Redesigning a nanobody against the probable GTP-binding protein EngB

The target, EngB: MTATKATSDQPLFGRPWIFIRGVPSMKFLPPEGPLEIAFAGRSNVGKSSLINALVGQKGLARTSNTPGRTQELNYFVPEGYSGEGDDLPPMALVDMPGYGYAKAPKDHVDAWTKLVFDYLRGRATLKRVYLLIDSRHGIKANDEDVLTLLDKAAMSYQIVLTKTDKIKEAGVPRLIEETLEKIRKRPAAYPFVLSTSSEKDKGLKELRAAICETVGHFG

The starting nanobody: QVQLVESGGGSVQAGGSLRLSCAASGRTSSIKAMAWFRQAPGKERENVAVISRSLGNSYYAESVKGRFTISRDNAKNTVYLQMNSLKPEDTAVYYCAAQVLSSAGGGIVPVSIYWGQGTQVTVSS

The site centers on an EngB loop carrying Pro191 and Phe192, the strand that follows it, and nearby helices. The nanobody meets it with all three CDR loops and part of its framework. Numbering runs sequentially along each chain, with no antibody scheme. All structures and outcomes here come from computation, not experiment. Each trial changes the nanobody and is judged against the best design so far.

1. Does A33V compromise binding? Prediction: no, it roughly matches the start. In CDR1, valine rests against the target's Phe192 just as alanine does. The extra bulk seems to fit without adding anything, and Ala33 stays.

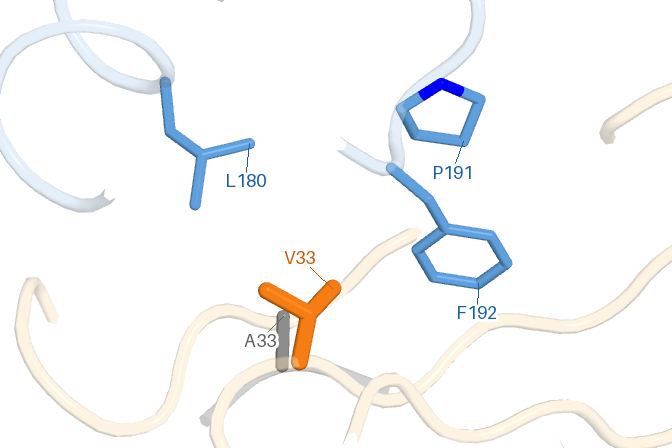
A33V near target Pro191 and Phe192, with the old side chain in gray, the new one in orange and target residues in blue. The close-ups each come from a single predicted structure, whose polar contacts are dashed; the description keeps to bonds found in a majority of the models.

2. Are L101R and G107T good or bad for binding? Prediction: very bad. In CDR3, Leu101 lies on the target's Pro173 and Ile176, while Gly107 grazes the region around target Glu169. The variant has no reliable binding pose and is dropped. A charge on that nonpolar patch may be costly, as may the loss of glycine's flexibility.

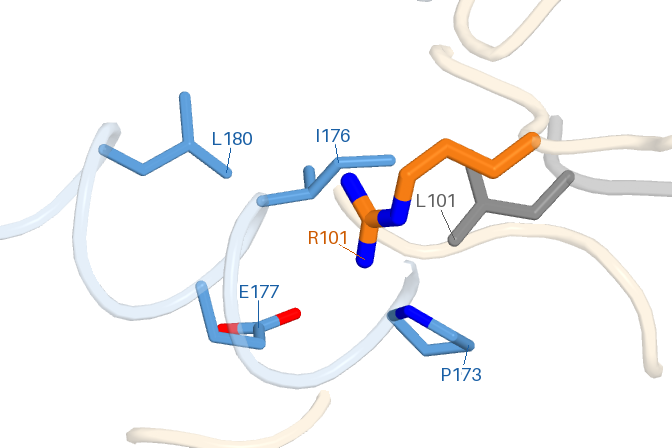
L101R overlaid on the earlier design's pose, near target Pro173 and Ile176.

3. Does K32L give the target a stronger partner? Prediction: yes, a stronger one. Lys32 in CDR1 only brushes target Glu177, whereas leucine settles against both Ile176 and Glu177 on that helix. The binder's Arg53 also gains a salt bridge to Glu177, and its Gln99 packs against target Val193. Nonpolar contact appears more useful here than a loosely placed charge. K32L is kept.

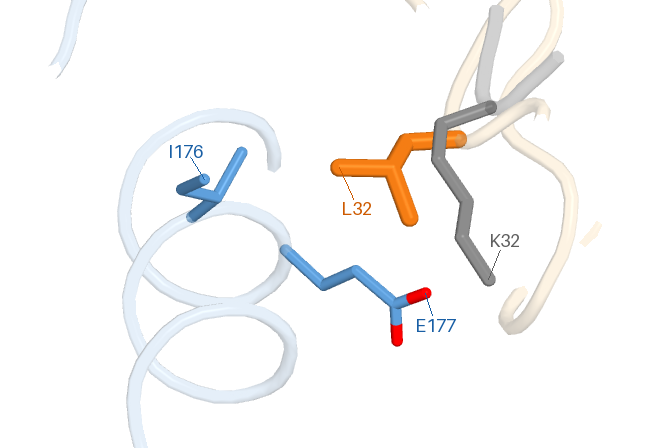
K32L beside target Ile176 and Glu177.

4. Would the nanobody bind better or worse after L101R, G105L and S112D? Prediction: much worse. No convincing pose emerges, and these CDR3 changes are dropped. Arginine again replaces the leucine on target Pro173, making it a suspect. But Asp112 could also be repelled by target Glu206, which the serine skims, and Leu105 removes a glycine near target Glu169.

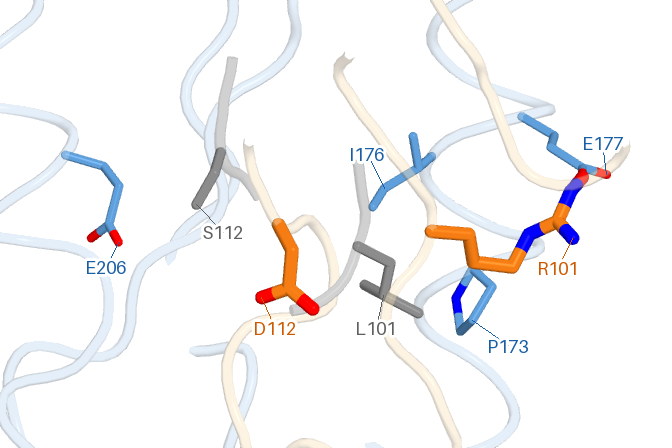
L101R and S112D with target Pro173, Ile176 and Glu206.

5. Does the variant with A98S and S102R lose affinity? Prediction: no, affinity is about the same. In CDR3, position 98 stays at the fringe of target Phe192. Arg102 forms a salt bridge with target Glu206, which the serine hardly reaches, but the binder's Arg53 loses its bridge to target Glu177. The two effects may cancel, and neither change is kept.

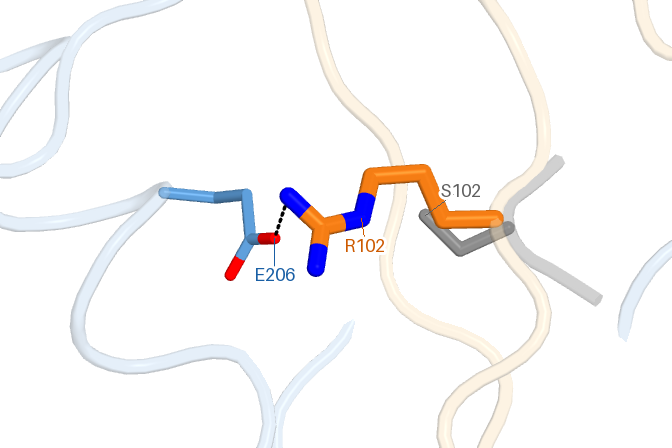
S102R beside target Glu206.

6. Do A33L and A35Y compromise recognition of the target? Prediction: yes, recognition suffers. Both CDR1 alanines sit against target Phe192. Leu33 instead meets target Glu177 and Leu180, while Tyr35 packs against Pro191 and Phe192 and hydrogen-bonds to the Pro191 backbone. The pose shifts, gaining helix contacts but separating the binder's Phe37, Glu44 and Val50 from target Tyr190, Lys127 and Pro191, respectively. The pair seems too bulky and is dropped.

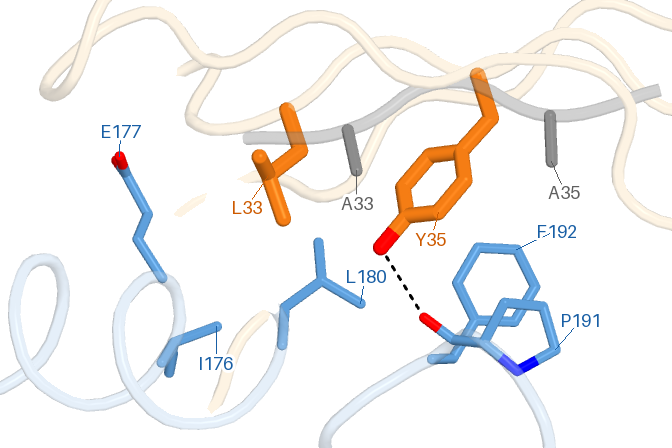
A33L and A35Y among target Glu177, Leu180, Pro191 and Phe192.

7. Do A97M and G107S compromise binding? Prediction: yes, severely. The variant finds no dependable pose, so both CDR3 changes are discarded. Ala97 also lies against target Phe192, where methionine may not fit. Losing Gly107, near target Glu169, could contribute too.

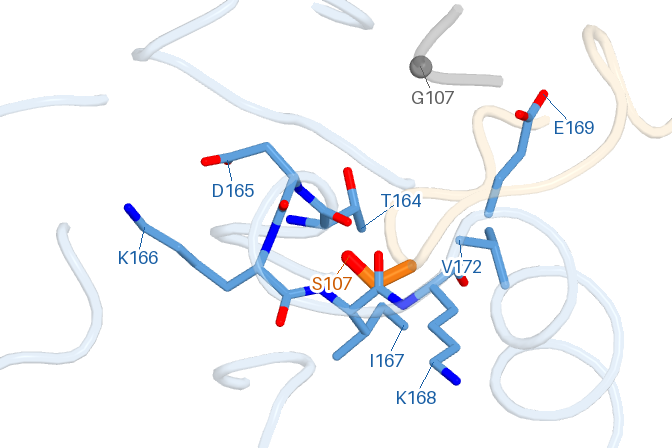
G107S overlaid on the earlier design's pose, near target Asp165 and Glu169.

8. Are N57S and Q99N good or bad for binding? Prediction: good. In CDR2, Ser57 preserves the hydrogen bond to target Glu181 and the contact with Arg184. In CDR3, Asn99 gives up packing against target Val193 but still touches Phe192 and bonds to the Val193 backbone. The binder's Val111 gains a backbone hydrogen bond to target Ser195, and its Ile113 reaches target Leu194. Shorter side chains may let CDR3 sit closer to the strand. Both changes are kept.

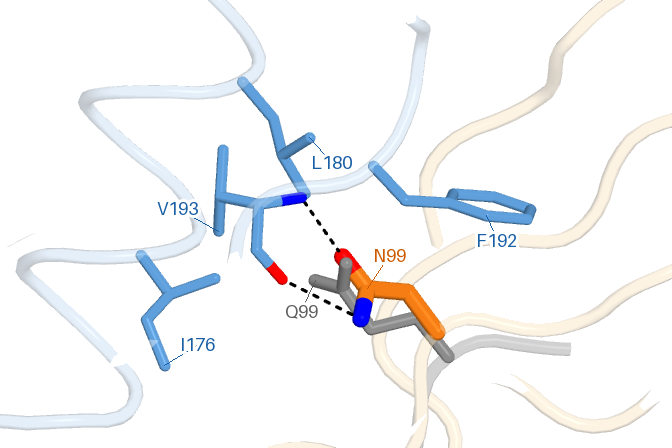
Q99N with target Phe192 and Val193.

9. Do S54Y, G107Q and I108Y give the target a stronger partner? Prediction: no, a weaker one. In CDR2, Tyr54 trades serine's hydrogen bond to target Glu177 for packing, and the binder's Arg53 loses its salt bridge there. In CDR3, Gln107 adds a backbone hydrogen bond to target Glu169. Tyr108 leaves target Asp165 and Lys200 and bonds to the backbone from Ser195 to Ser197. The losses at Glu177 may outweigh these new bonds, and the set is dropped.

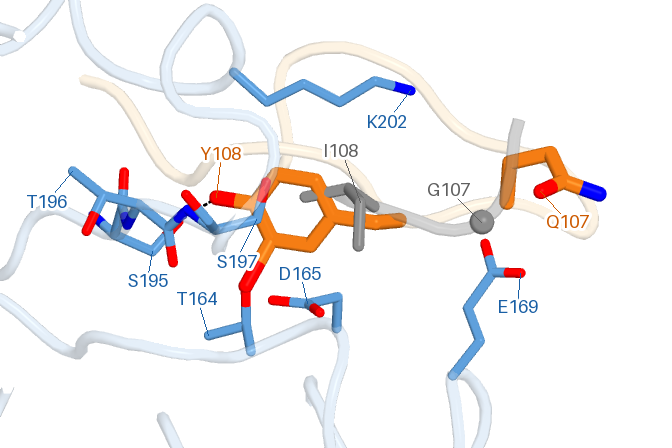
G107Q and I108Y with target Glu169, Ser195, Thr196 and Ser197.

10. Would the nanobody bind better or worse after N99Y? Prediction: far worse. This change alone leaves no credible pose. Asn99 fits against target Phe192 while bonding to the Val193 backbone, and a large ring probably cannot do both in that space. Asn99 stays.

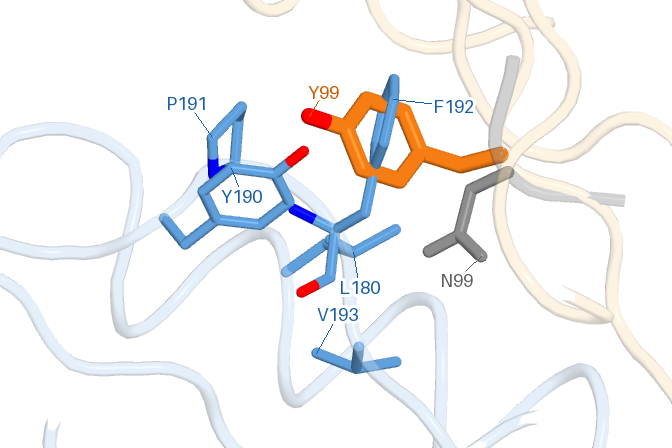
N99Y overlaid on the earlier design's pose, near target Phe192 and Val193.

11. Does the variant with A35T, R53N and S102T lose affinity? Prediction: yes, a great deal. With no reliable pose, it is set aside. Thr35 may crowd target Phe192, and Asn53 cannot make arginine's salt bridge to target Glu177. Ser102 has only a glancing contact with target Glu206, but its replacement cannot be ruled out as a cause.

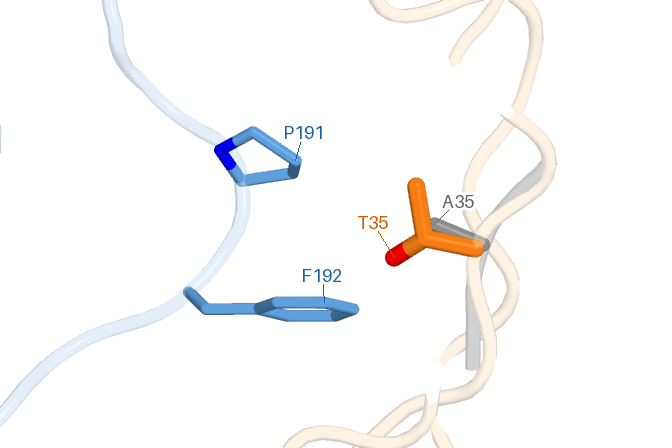
A35T overlaid on the earlier design's pose, near target Pro191 and Phe192.

12. Do A104D and V111T compromise recognition? Prediction: no, recognition improves. In CDR3, Ala104 has no lasting contact, while aspartate forms a salt bridge with target Lys202. Val111 packs against target Ile176, Leu194 and Ser195. Threonine has a similar shape, but its hydroxyl bonds to the backbone of target Val193 and Ser195, and the existing backbone bond to Ser195 remains. The binder's Pro110 also meets target Gly203. Either change could drive the gain, and both are kept.

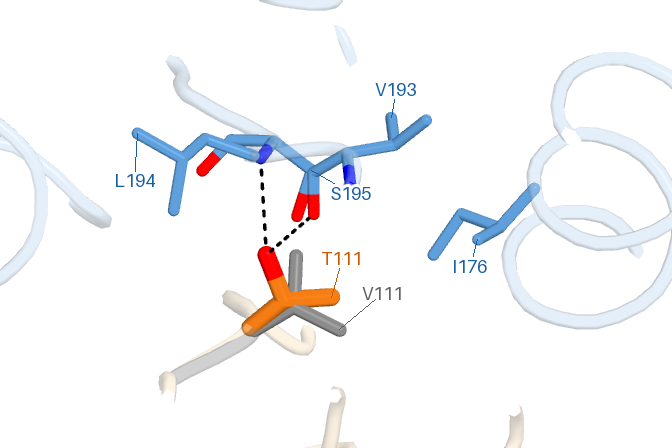
V111T alongside target Val193, Leu194 and Ser195.

13. Do S54K and N99I compromise binding? Prediction: yes, badly. The variant has no convincing pose and is dropped. Isoleucine cannot make asparagine's side-chain hydrogen bond to target Val193, a likely cost. Lysine might seem suited to target Glu177, which Ser54 touches, but its own effect is not isolated.

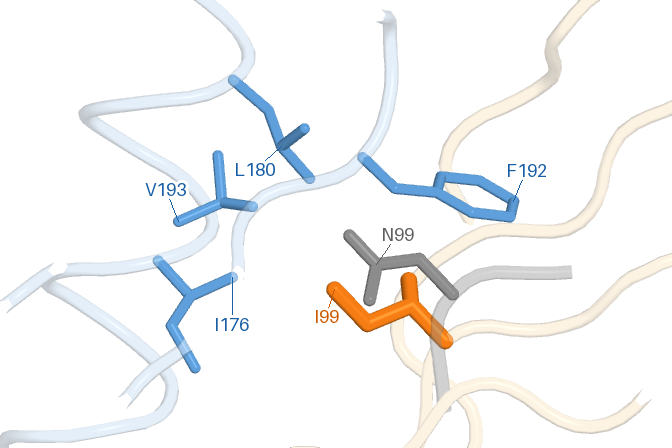
N99I near target Phe192 and Val193.

14. Are L101N and I113L good or bad for binding? Prediction: very bad. In CDR3, Asn101 still touches target Pro173, and Leu113 still meets target Phe192 and Leu194. The binder's Pro110 loses contact with target Gly203, but that hardly explains so large a decline. Neither change is kept.

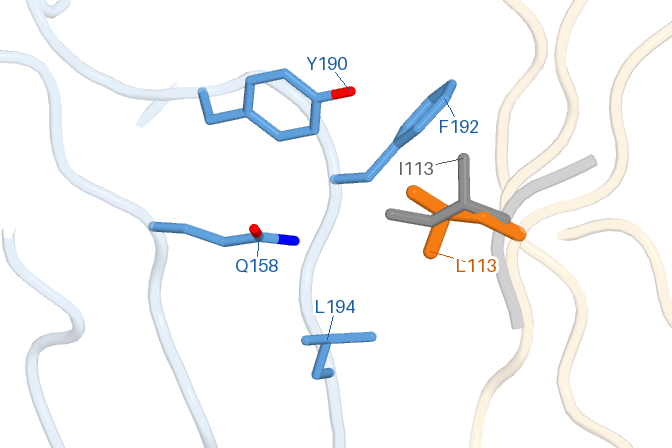
I113L beside target Phe192 and Leu194.

15. Do S57M, L101F and G107D give the target a stronger partner? Prediction: no, a weaker one. Met57 stays against target Arg184 but loses the hydrogen bond to Glu181. Phe101 retains the contact with target Pro173, and Asp107 sits loosely by target Glu169. The missing bond or repulsion between the acids could be responsible. All three changes are dropped.

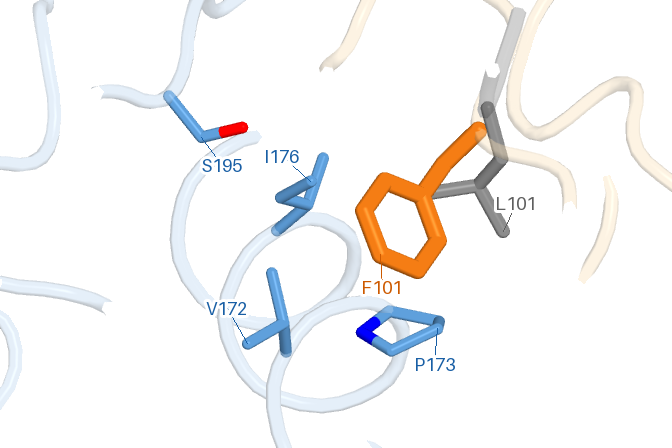
L101F with target Val172, Pro173 and Ile176.

16. Would the nanobody bind better or worse after V50R, A98S and N99K? Prediction: much worse. No dependable pose is found, and the set is discarded. Long, charged side chains replace Val50 in CDR2, on target Pro191, and Asn99, on target Phe192. Both seem ill suited to these nonpolar partners. A98S, tolerated in trial 5, is a less likely cause.

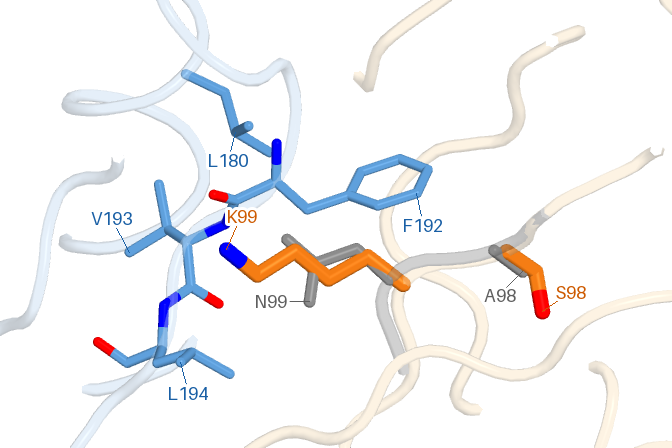
N99K and A98S overlaid on the earlier design's pose, near target Phe192 and Val193.

17. Does the variant with S58T, I108Y and V109L lose affinity? Prediction: no, it gains affinity. In CDR2, position 58 goes from grazing target Arg184 to making a backbone hydrogen bond with it. Tyr108 loses target Ser197, keeps Asp165, Lys200 and Lys202, and adds a backbone bond to Thr164. Leu109 retains its contacts with target Glu169 and Ser195 and extends onto Val172 and Pro173, plausibly covering that helix better. I108Y also appears in the weaker variant of trial 9, so its value may depend on the changes around it. All three are kept.

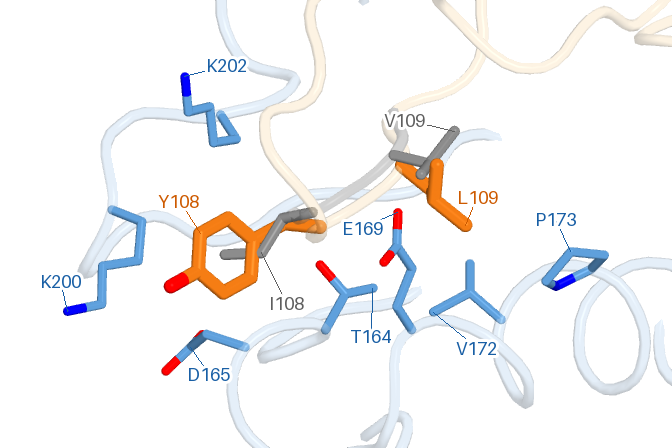
I108Y and V109L with target Thr164, Asp165, Val172, Pro173 and Lys202.

The best design overall carries K32L, N57S, S58T, Q99N, A104D, I108Y, V109L and V111T. It is predicted to bind far better than the start, with a confidently modelled interface.

Its sequence: QVQLVESGGGSVQAGGSLRLSCAASGRTSSILAMAWFRQAPGKERENVAVISRSLGSTYYAESVKGRFTISRDNAKNTVYLQMNSLKPEDTAVYYCAANVLSSDGGGYLPTSIYWGQGTQVTVSS

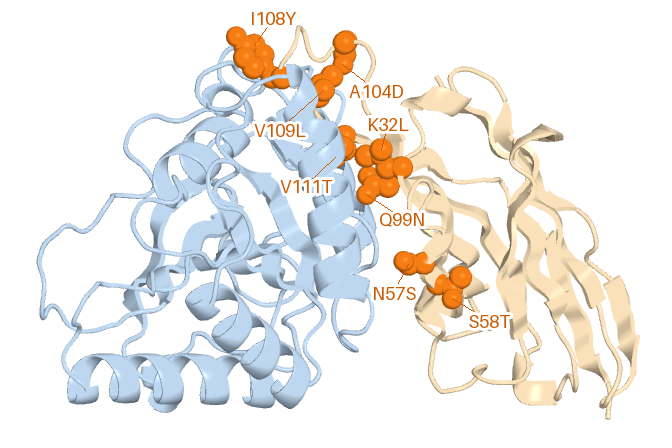
The final complex, with the target in pale blue, the nanobody in pale orange and side chains that differ from the start as orange spheres.

So what does EngB want from a binder? The predictions favor a close nonpolar fit around its Pro191 and Phe192, with small residues at binder positions 33, 35 and 97, supported by Phe37, Val50 and Ile113. Along the target backbone at Val193 and Ser195, they favor compact hydrogen-bonding side chains such as the binder's Asn99 and Thr111.

On the target helix spanning Val172 to Glu177, they favor leucines at binder positions 32, 101 and 109, though only Leu32 is tested alone. The binder's Ser54 and Ser57 supply hydrogen bonds to target Glu177 and Glu181, while its Tyr108 lies against target Asp165, Lys200 and Lys202. The framework salt bridges, from Glu44 to target Lys127 and from Arg45 to target Glu213, are present at both start and finish. Those gained by binder Arg53 and Asp104 look less dependable, since neither shows in the final model.

The predictions argue against crowding target Phe192, most clearly with a ring at binder position 99, and against putting charges on the nonpolar patches. Every variant that replaces the binder's Leu101 or Gly107 also fares worse, although always with other changes present, so both are safer left alone.